Swap by swap through a minibinder against TrfB

The target was the TrfB transcriptional repressor protein domain-containing protein from Enterobacterales.

Target sequence: MAVERISPEEWQRIAPALRTCSQVTIDMAYAVLVDGRKQVDVAKEFDRSKQTVNAAIRRVTAIFNEVIPEDEQLEFVQVWLPPELAKQVKEMAKKHNQNGN

Starting minibinder: SIPFELVEVFLTKKQIEEYIRLLAEYLKKLPHVKSATIPMMVNGRPERIDLVMKKGGDIDVRVRPDPNKKLPKPRVEYLPPQ

Modelled complex:
């Protein structure tokens, strides 16, 4: 299942700051962070190791956090959850992408 | 046992704290749980959540760096039957 990441609108806000990244880094990060694709699938598509995909995600997330106010900054979290909590956490993550209030 | 699934999401620091509280409350409702170790990765940094049930129904929660670079499955320890 794809996991909600960041919105295309949030991506556009940071895109100018991404000009220091290679295009392949940007594309892999977009596939995971915006499209919600699994890292292993992106690694296969781009013919890269999973470690390389993870590094791309971490670099783009760091840039994202430098641009965004501290209380809105996001951490990429990988956690084990019971199914009941997994639903709650996924809904929580979706709301911050849309919330103006 | 508990059918944990791996979830990959973006959360704020406040939301991470809320997740940990929800996890603690979930475990408190289960019978006979003694302790749990729930691994997580935060921006590629391995961490783990150690939860220990105390007498009186409270639960101690501690988050600390995990020297294990992997993201292993959770472990839940149960009290023996009485």
């Amino acid at each position: 299942m794809a996991v909600e990441r960041i919105s295309p609108e949030e991506w556009q806000r940071i895109a100018p700051a991404l000009r220091t990244c290679s295009q392949v880094t940007i594309d892999m990060a977009y596939a995971v962070l915006v499209d919600g694709r699994k890292q292993v699938d992106v690694a296969k598509e781009f013919d890269r190791s999973k470690q390389t995909v993870n590094a791309a995600i971490r670099r783009v997330t760091a840039i994202f956090n430098e641009v965004i106010p501290e209380d809105e900054q996001l951490e990429f979290v990988q956690v084990w959850l019971p199914p009941e909590l997994a639903k709650q956490v996924k809904e929580m993550a979706k709301k911050h992408n849309q919330n103006g209030n | 046992s508990i059918p944990f699934e791996l979830v990959e999401v973006f959360l704020t620091k406040k939301q991470i704290e809320e997740y940990i509280r929800l996890l603690a409350e979930y475990l408190k409702k289960l019978p006979h749980v003694k302790s749990a170790t729930i691994p997580m990765m935060v921006n590629g940094r391995p961490e783990r959540i150690d939860l220990v049930m105390k007498k009186g129904g409270d639960i101690d929660v501690r988050v600390r760096p995990d020297p294990n670079k992997k993201l292993p499955k959770p472990r839940v320890e149960y009290l023996p039957p009485q």

All structures and outcomes here were computed, with nothing measured in a lab.

Trial 1 made two swaps in the binder, Q15E and M41E. Q15, in the first helix, had rested on the target's M92 and H96 and hydrogen bonded to the M92 backbone. M41, in the second strand, had paired backbones with the target's Q78 and packed against it. The pair was predicted to be beneficial and became the incumbent, the design to beat. E15 kept the packing, and formed a salt bridge to the target's K95 and a hydrogen bond to H96, while E41 retained only its backbone pairing. A carboxylate beside a lysine is an attractive explanation, though the swaps were not separated.

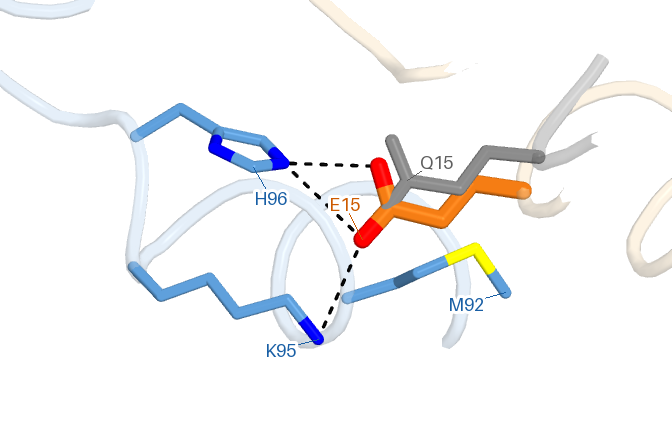
Q15E beside the target's M92, K95 and H96, with the old side chain gray, the new one orange and target residues blue. Throughout, dashed lines are the polar contacts of just the one model drawn; the text goes by what most predictions agree on, which may be fewer bonds.

Trial 2 tested Y26F, at a first-helix tyrosine that lay against the target's P82 and L85. The swap was predicted to be neutral and was not kept. Phenylalanine touched the same residues, suggesting that the hydroxyl contributed little.

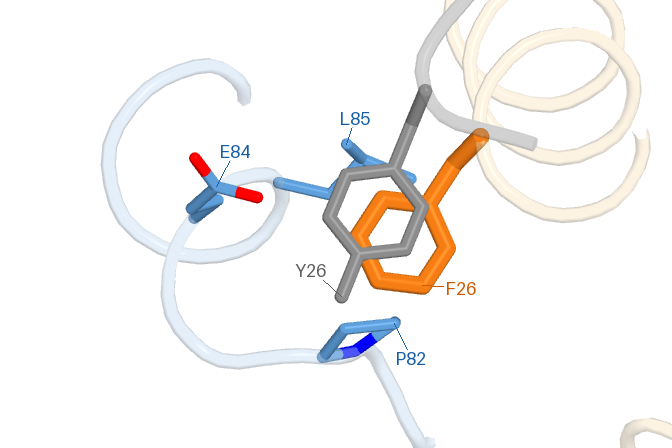
Y26F with the target's P82, E84 and L85.

Trial 3 combined L71P and P74R in the binder's C-terminal loop, where L71 had touched the target's Q78 and P74 its W80. The predicted effect was neutral, so the incumbent stayed. Neither new residue held a lasting contact with the target. These loop contacts may have been dispensable, or offset by a new salt bridge from the binder's R45 to the target's E4, which replaced one to E75.

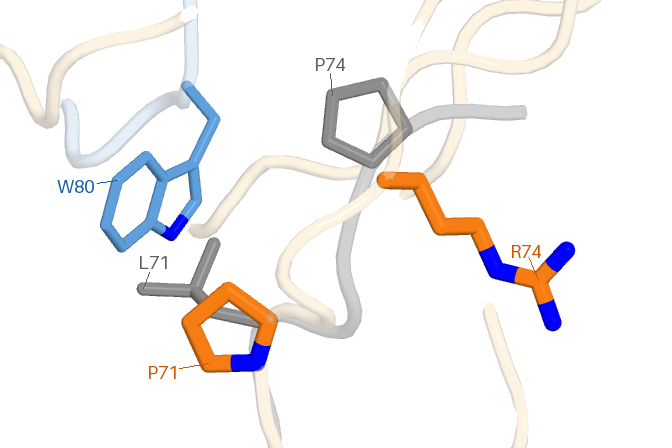
L71P and P74R near the target's W80, with the old binder superimposed on the new pose.

In trial 4 the swaps were L11K and K73L. L11, in the first strand, had made a backbone hydrogen bond to the target's E75 and packed against V77, M92 and A93; the loop residue K73 had leaned on the target's W80. Together they were predicted to be neutral and were dropped. K11 kept the backbone bond and traded the leucine's packing for contact with the target's V89, including a hydrogen bond to its backbone. L73 stayed on W80. Lysine's aliphatic stem may have partly substituted for leucine, or the other swap may have hidden a cost.

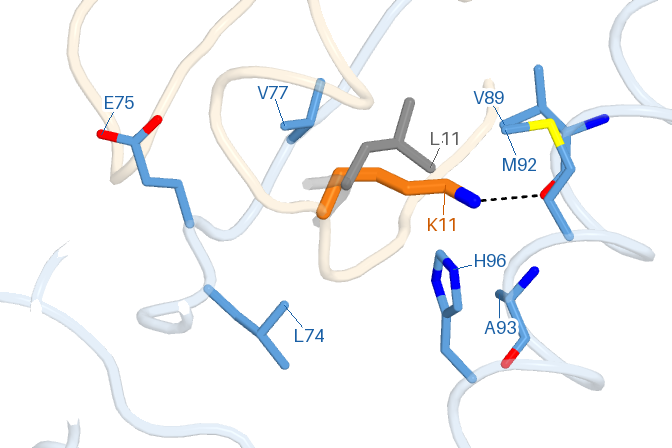
L11K among the target's E75, V77, V89, M92 and A93.

Trial 5 introduced F10L in the first strand, where phenylalanine had contacted the target's L74 and F76. This was predicted to be neutral, leaving the incumbent in place. Leucine kept those partners and also reached the target's R5, I6 and L33, while the binder's E8 lost its hydrogen bond to the target's Q78. An aliphatic side chain apparently served about as well as the phenyl ring.

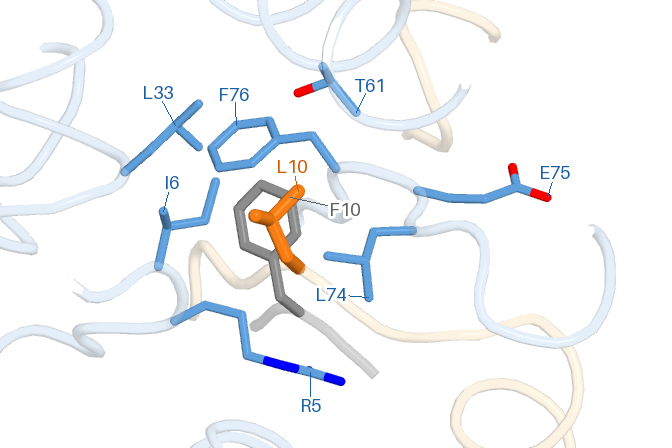
F10L with the target's R5, I6, L33, L74 and F76.

Trial 6 brought together P3Q, Y19M and K73P. The loop residues P3 and K73 had sat against the target's P83 and W80, respectively, and Y19 in the first helix had covered its V77, V79 and V89. The combination was predicted to stabilize the complex and became the incumbent. Q3 and P73 only grazed the target, whereas M19 settled against V79, L81 and V89. Nearby, the binder's I38 and M40 gained packing on the target's W80 and V77, and its P39 formed a backbone hydrogen bond with W80. Flexible methionine may have let the second strand sit closer, but no swap can be credited individually.

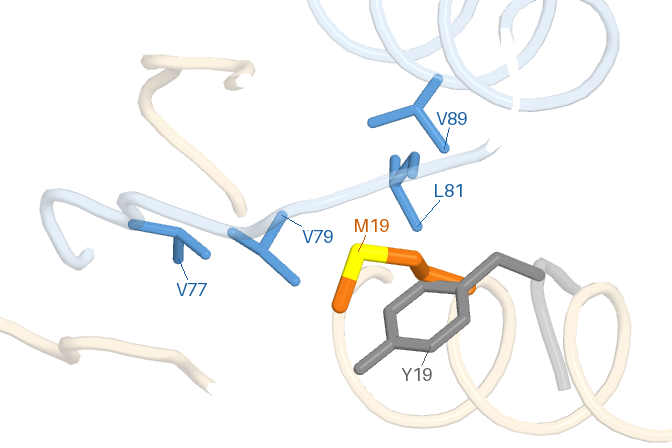
Y19M against the target's V77, V79, L81 and V89.

Trial 7 tried F4I, just ahead of the first strand, where the ring had spanned the target's W80, L81 and P82. The swap was predicted to be deleterious and was discarded. Isoleucine no longer reached P82, and the binder's I38 and P39 lost their hold on W80, backbone bond included. A broad aromatic face probably suited the tryptophan and proline better than a short, branched chain did.

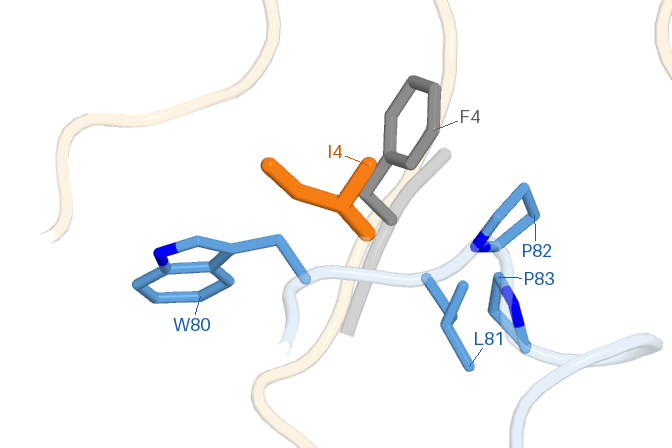
F4I beside the target's W80, L81, P82 and P83.

Trial 8 made E15W, replacing the glutamate that touched the target's M92 and bonded to K95 and H96. It was predicted to destabilize the complex, and E15 was retained. Tryptophan still packed against M92 and H96, but the salt bridge and hydrogen bond were gone. The polar interactions seemed to matter more than bulk, consistent with trial 1.

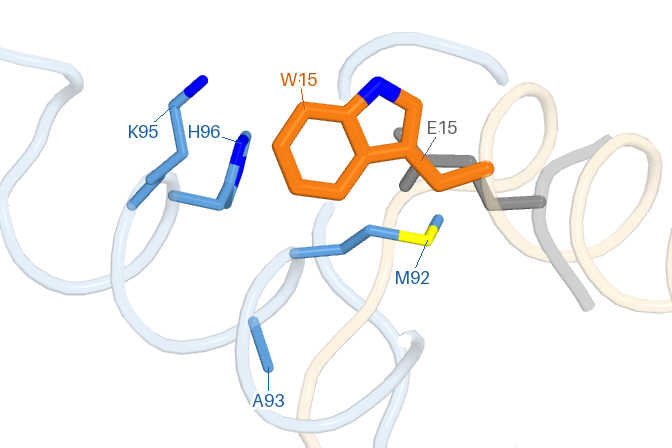
E15W with the target's M92, A93, K95 and H96.

Trial 9 combined V9F, M19Y and P74L. V9, in the first strand, had paired with the target's V77 backbone and touched K90 and A93. M19 had contacted the target's V79, L81 and V89, and P74 its W80. The set was predicted to be strongly deleterious and was rejected. F9 kept the pairing but exchanged A93 for V89, Y19 added V77, and L74 of the binder had no stable partner. The binder's E5 lost its salt bridge to the target's K90, and its V7 came away from A86 and K90. Two added rings may have crowded the space between the target's strand and helix, though the blame could not be apportioned.

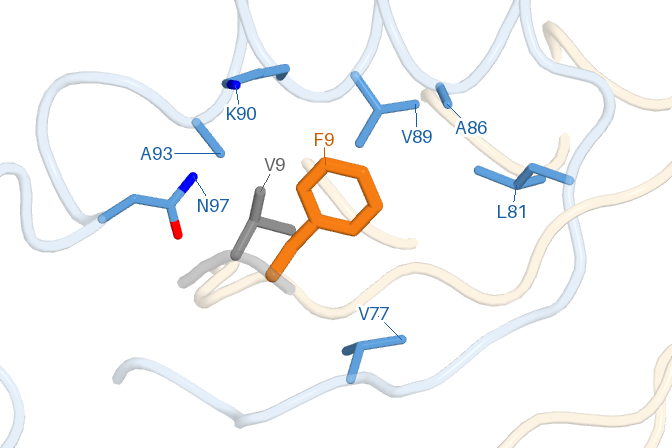
V9F among the target's V77, L81, A86, V89, K90 and A93.

Trial 10 tested Q3E, at a loop glutamine that only brushed the target's L81, P82 and P83. The prediction was neutral, and Q3 stayed. Glutamate was equally peripheral, so its charge presumably had little to act on.

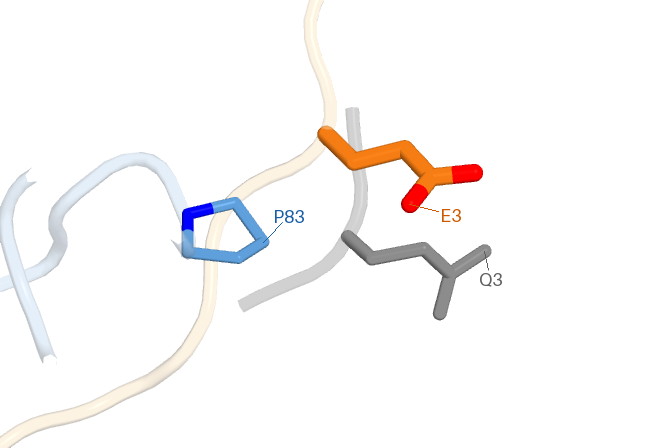
Q3E near the target's P83.

Trial 11 paired Y26M with L71F. Y26 had rested on the target's P82 and L85, while L71 had touched Q78 and hydrogen bonded through its backbone to W80. These swaps were predicted to be neutral and were not adopted. M26 kept both partners and added the target's E84; F71 packed on Q78 and W80, but its backbone bond disappeared, as did that of the binder's P39. Gains and losses may have cancelled. As in trial 2, position 26 did not appear to need tyrosine.

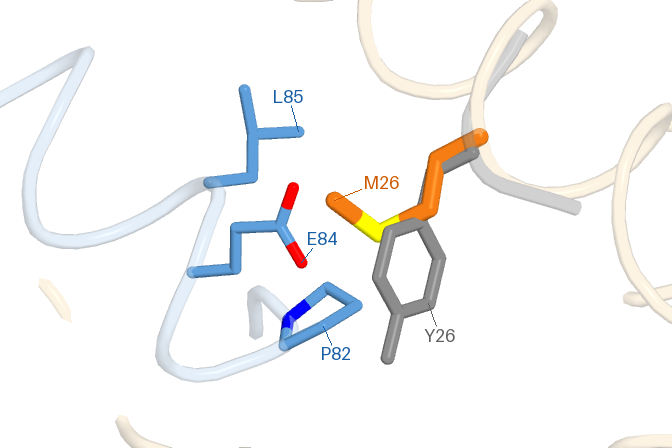
Y26M with the target's P82, E84 and L85.

In trial 12, L22Q replaced a first-helix leucine in only glancing contact with the target's L85, Q88 and M92. Its effect was predicted to be neutral, and the incumbent stood. Glutamine packed against L85, suggesting that this marginal site could accommodate a polar group.

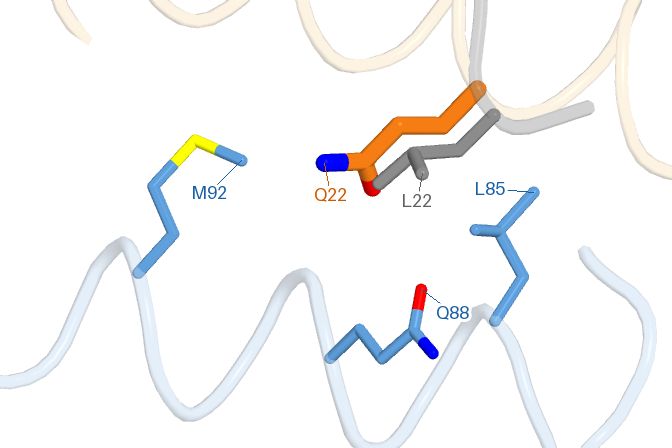
L22Q beside the target's L85, Q88 and M92.

Trial 13 made L11R, at the leucine that bonded to the target's E75 backbone and nestled against V77, M92 and A93. This was predicted to destabilize the complex and was set aside. Arginine kept the backbone bond and hydrogen bonded to the target's V89 backbone, but lost the leucine's packing and brought its charge close to the target's R5. Since lysine had been tolerated alongside K73L, positive charge alone was an incomplete explanation; the placement of the larger guanidinium group near R5 may have mattered.

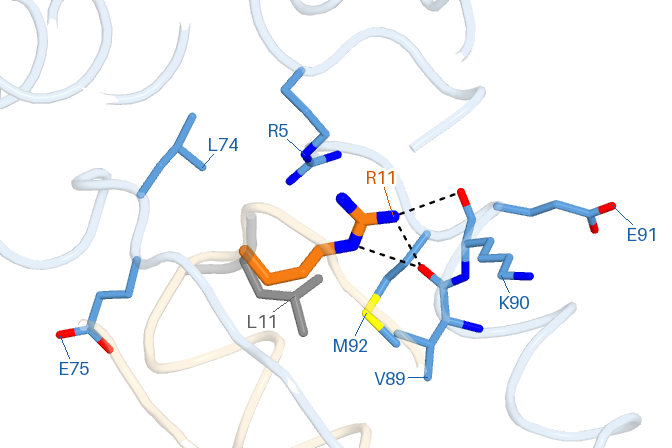
L11R with the target's R5, E75, V89 and M92, the old binder superimposed on the new pose.

Trial 14 removed the same leucine's side chain with L11G, at the site facing the target's V77, M92 and A93. The swap was predicted to be deleterious, so L11 remained. Only the backbone bond to the target's E75 survived. Glycine probably left a gap and made the strand more flexible, whereas lysine had at least offered some packing.

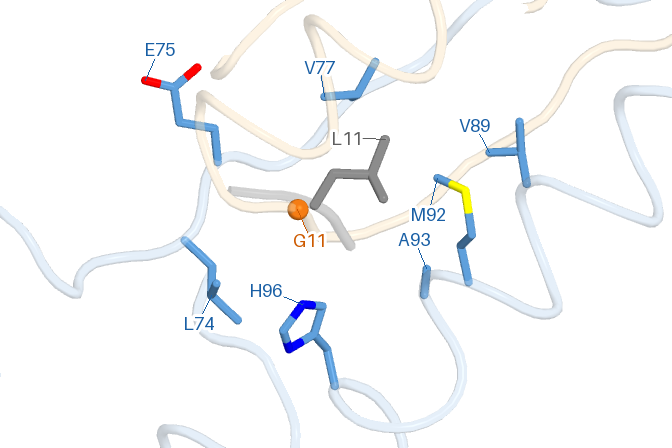
L11G among the target's E75, V77, V89, M92 and A93.

Trial 15 introduced V7M, N43Y and L71W. V7, in the first strand, had paired with the target's V79 and touched L81, A86 and K90. N43, just past the second strand, had contacted the target's E75 and bonded to the F76 backbone, and L71 had engaged Q78 and W80. The trio was predicted to destabilize the complex and was not kept. M7 additionally packed on the target's V79 and V89, Y43 reached its E4 and R5, and W71 lay on Q78 and W80. However, N43's side-chain bond to F76 and L71's backbone bond to W80 were lost, and the binder's V9 and L11 both left the target's A93. The extra bulk may have displaced well-fitted neighbors.

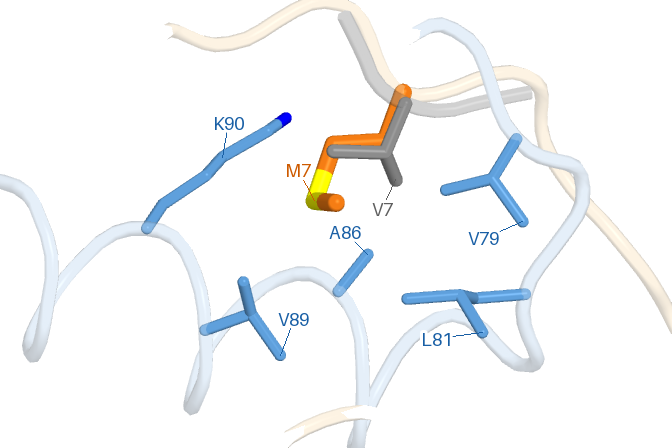
V7M with the target's V79, L81, A86, V89 and K90.

Trial 16 combined F4I, V9F and E41I. F4 had covered the target's W80, L81 and P82, V9 had paired with V77 and touched K90 and A93, and E41 had paired with Q78. The predicted outcome was deleterious, and the incumbent held. I4 again missed P82, I41 added packing on Q78, and F9 shifted from A93 toward L81, A86 and V89. As in trial 9, the salt bridge between the binder's E5 and the target's K90 broke. That repetition cast suspicion on F9, but F4I had been unfavorable by itself and could have accounted for the result.

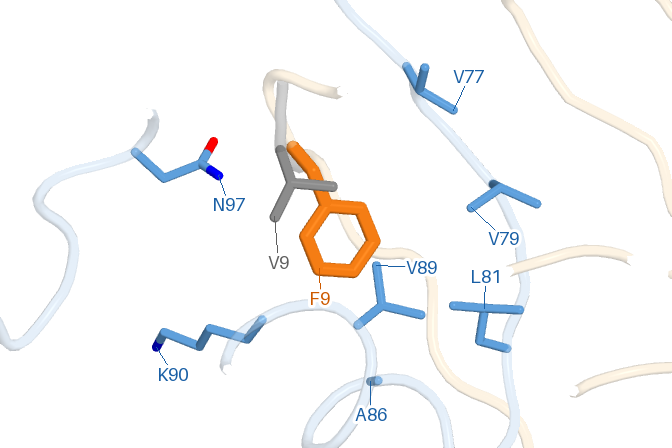
V9F among the target's V77, V79, L81, A86, V89 and K90.

Trial 17 tested P39A in the second strand, where proline had packed against the target's W80 and made a backbone hydrogen bond to it. The swap was predicted to be neutral and was not carried forward. Alanine preserved the bond without the packing, so the proline ring probably added little.

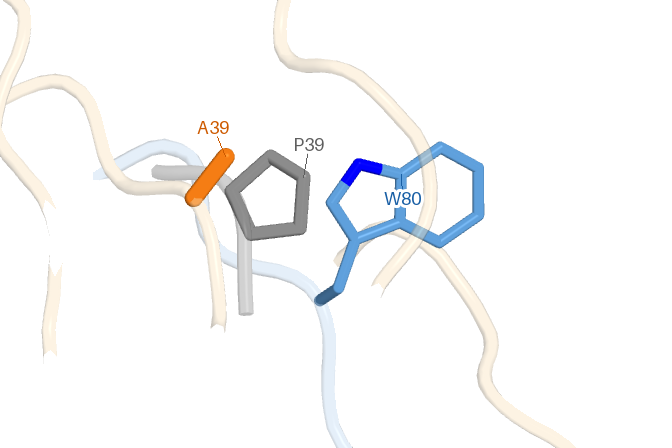
P39A beside the target's W80.

Trial 18 made F10W, at a phenylalanine that in this incumbent touched the target's I6, S7, L74 and F76. It was predicted to be beneficial and became the new incumbent. Tryptophan kept those contacts and extended to the target's R5, P8 and E75, while the binder's R45 switched its salt bridge from the target's E75 to E4. With leucine having been neutral here, the gain plausibly came from the broad indole bridging the target's N-terminal segment and its strand.

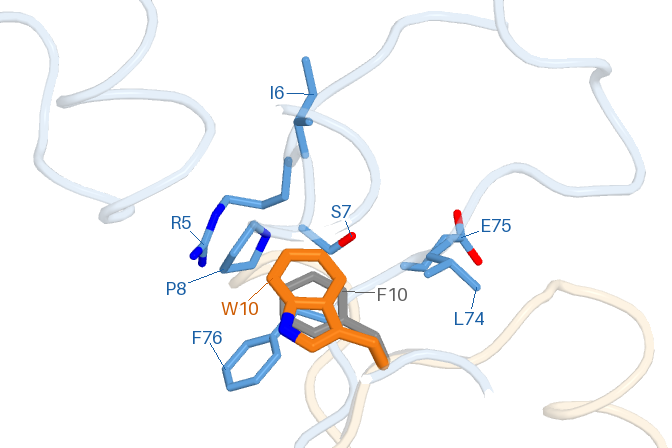
F10W with the target's R5, I6, S7, P8, L74, E75 and F76.

The best design overall carried P3Q, F10W, Q15E, Y19M, M41E and K73P. Its interface was modelled with confidence, and it was predicted to be a large improvement on the start.

Final minibinder: SIQFELVEVWLTKKEIEEMIRLLAEYLKKLPHVKSATIPMEVNGRPERIDLVMKKGGDIDVRVRPDPNKKLPPPRVEYLPPQ

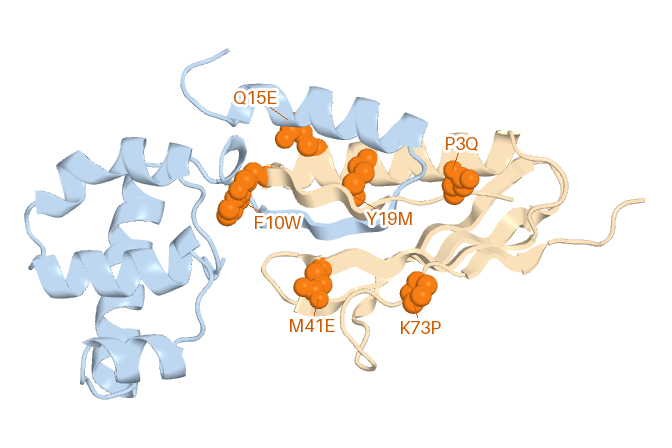
The whole final complex, with the target pale blue, the binder pale orange and side chains that differ from the start as orange spheres.

Taken together, the predictions favored a binder that paired with both edges of the target's E75–L81 strand, through binder residues 5, 7, 9 and 11 on one side and 39, 41 and 43 on the other. On that framework they favored an aromatic ring at position 4 over the target's W80 and P82, tryptophan at 10 between its N-terminal segment and F76, and leucine at 11 against its V77, M92 and A93. Glutamate was preferred at 15, beside the target's K95 and H96, and the binder's E5 kept a salt bridge to K90 in the best design. With less certainty, since they were varied only in combinations, compact valines at 7 and 9 and methionine at 19 suited the hydrophobic surface around the target's V79, L81 and V89.

Binder positions 3, 22, 26 and 39 tolerated the substitutions tried, and the C-terminal loop appeared to contribute little through its side chains. The predictions argued against isoleucine at 4, glycine or arginine at 11, tryptophan at 15 and, more tentatively, added bulk at 7 or 9, where the target's helix lay close.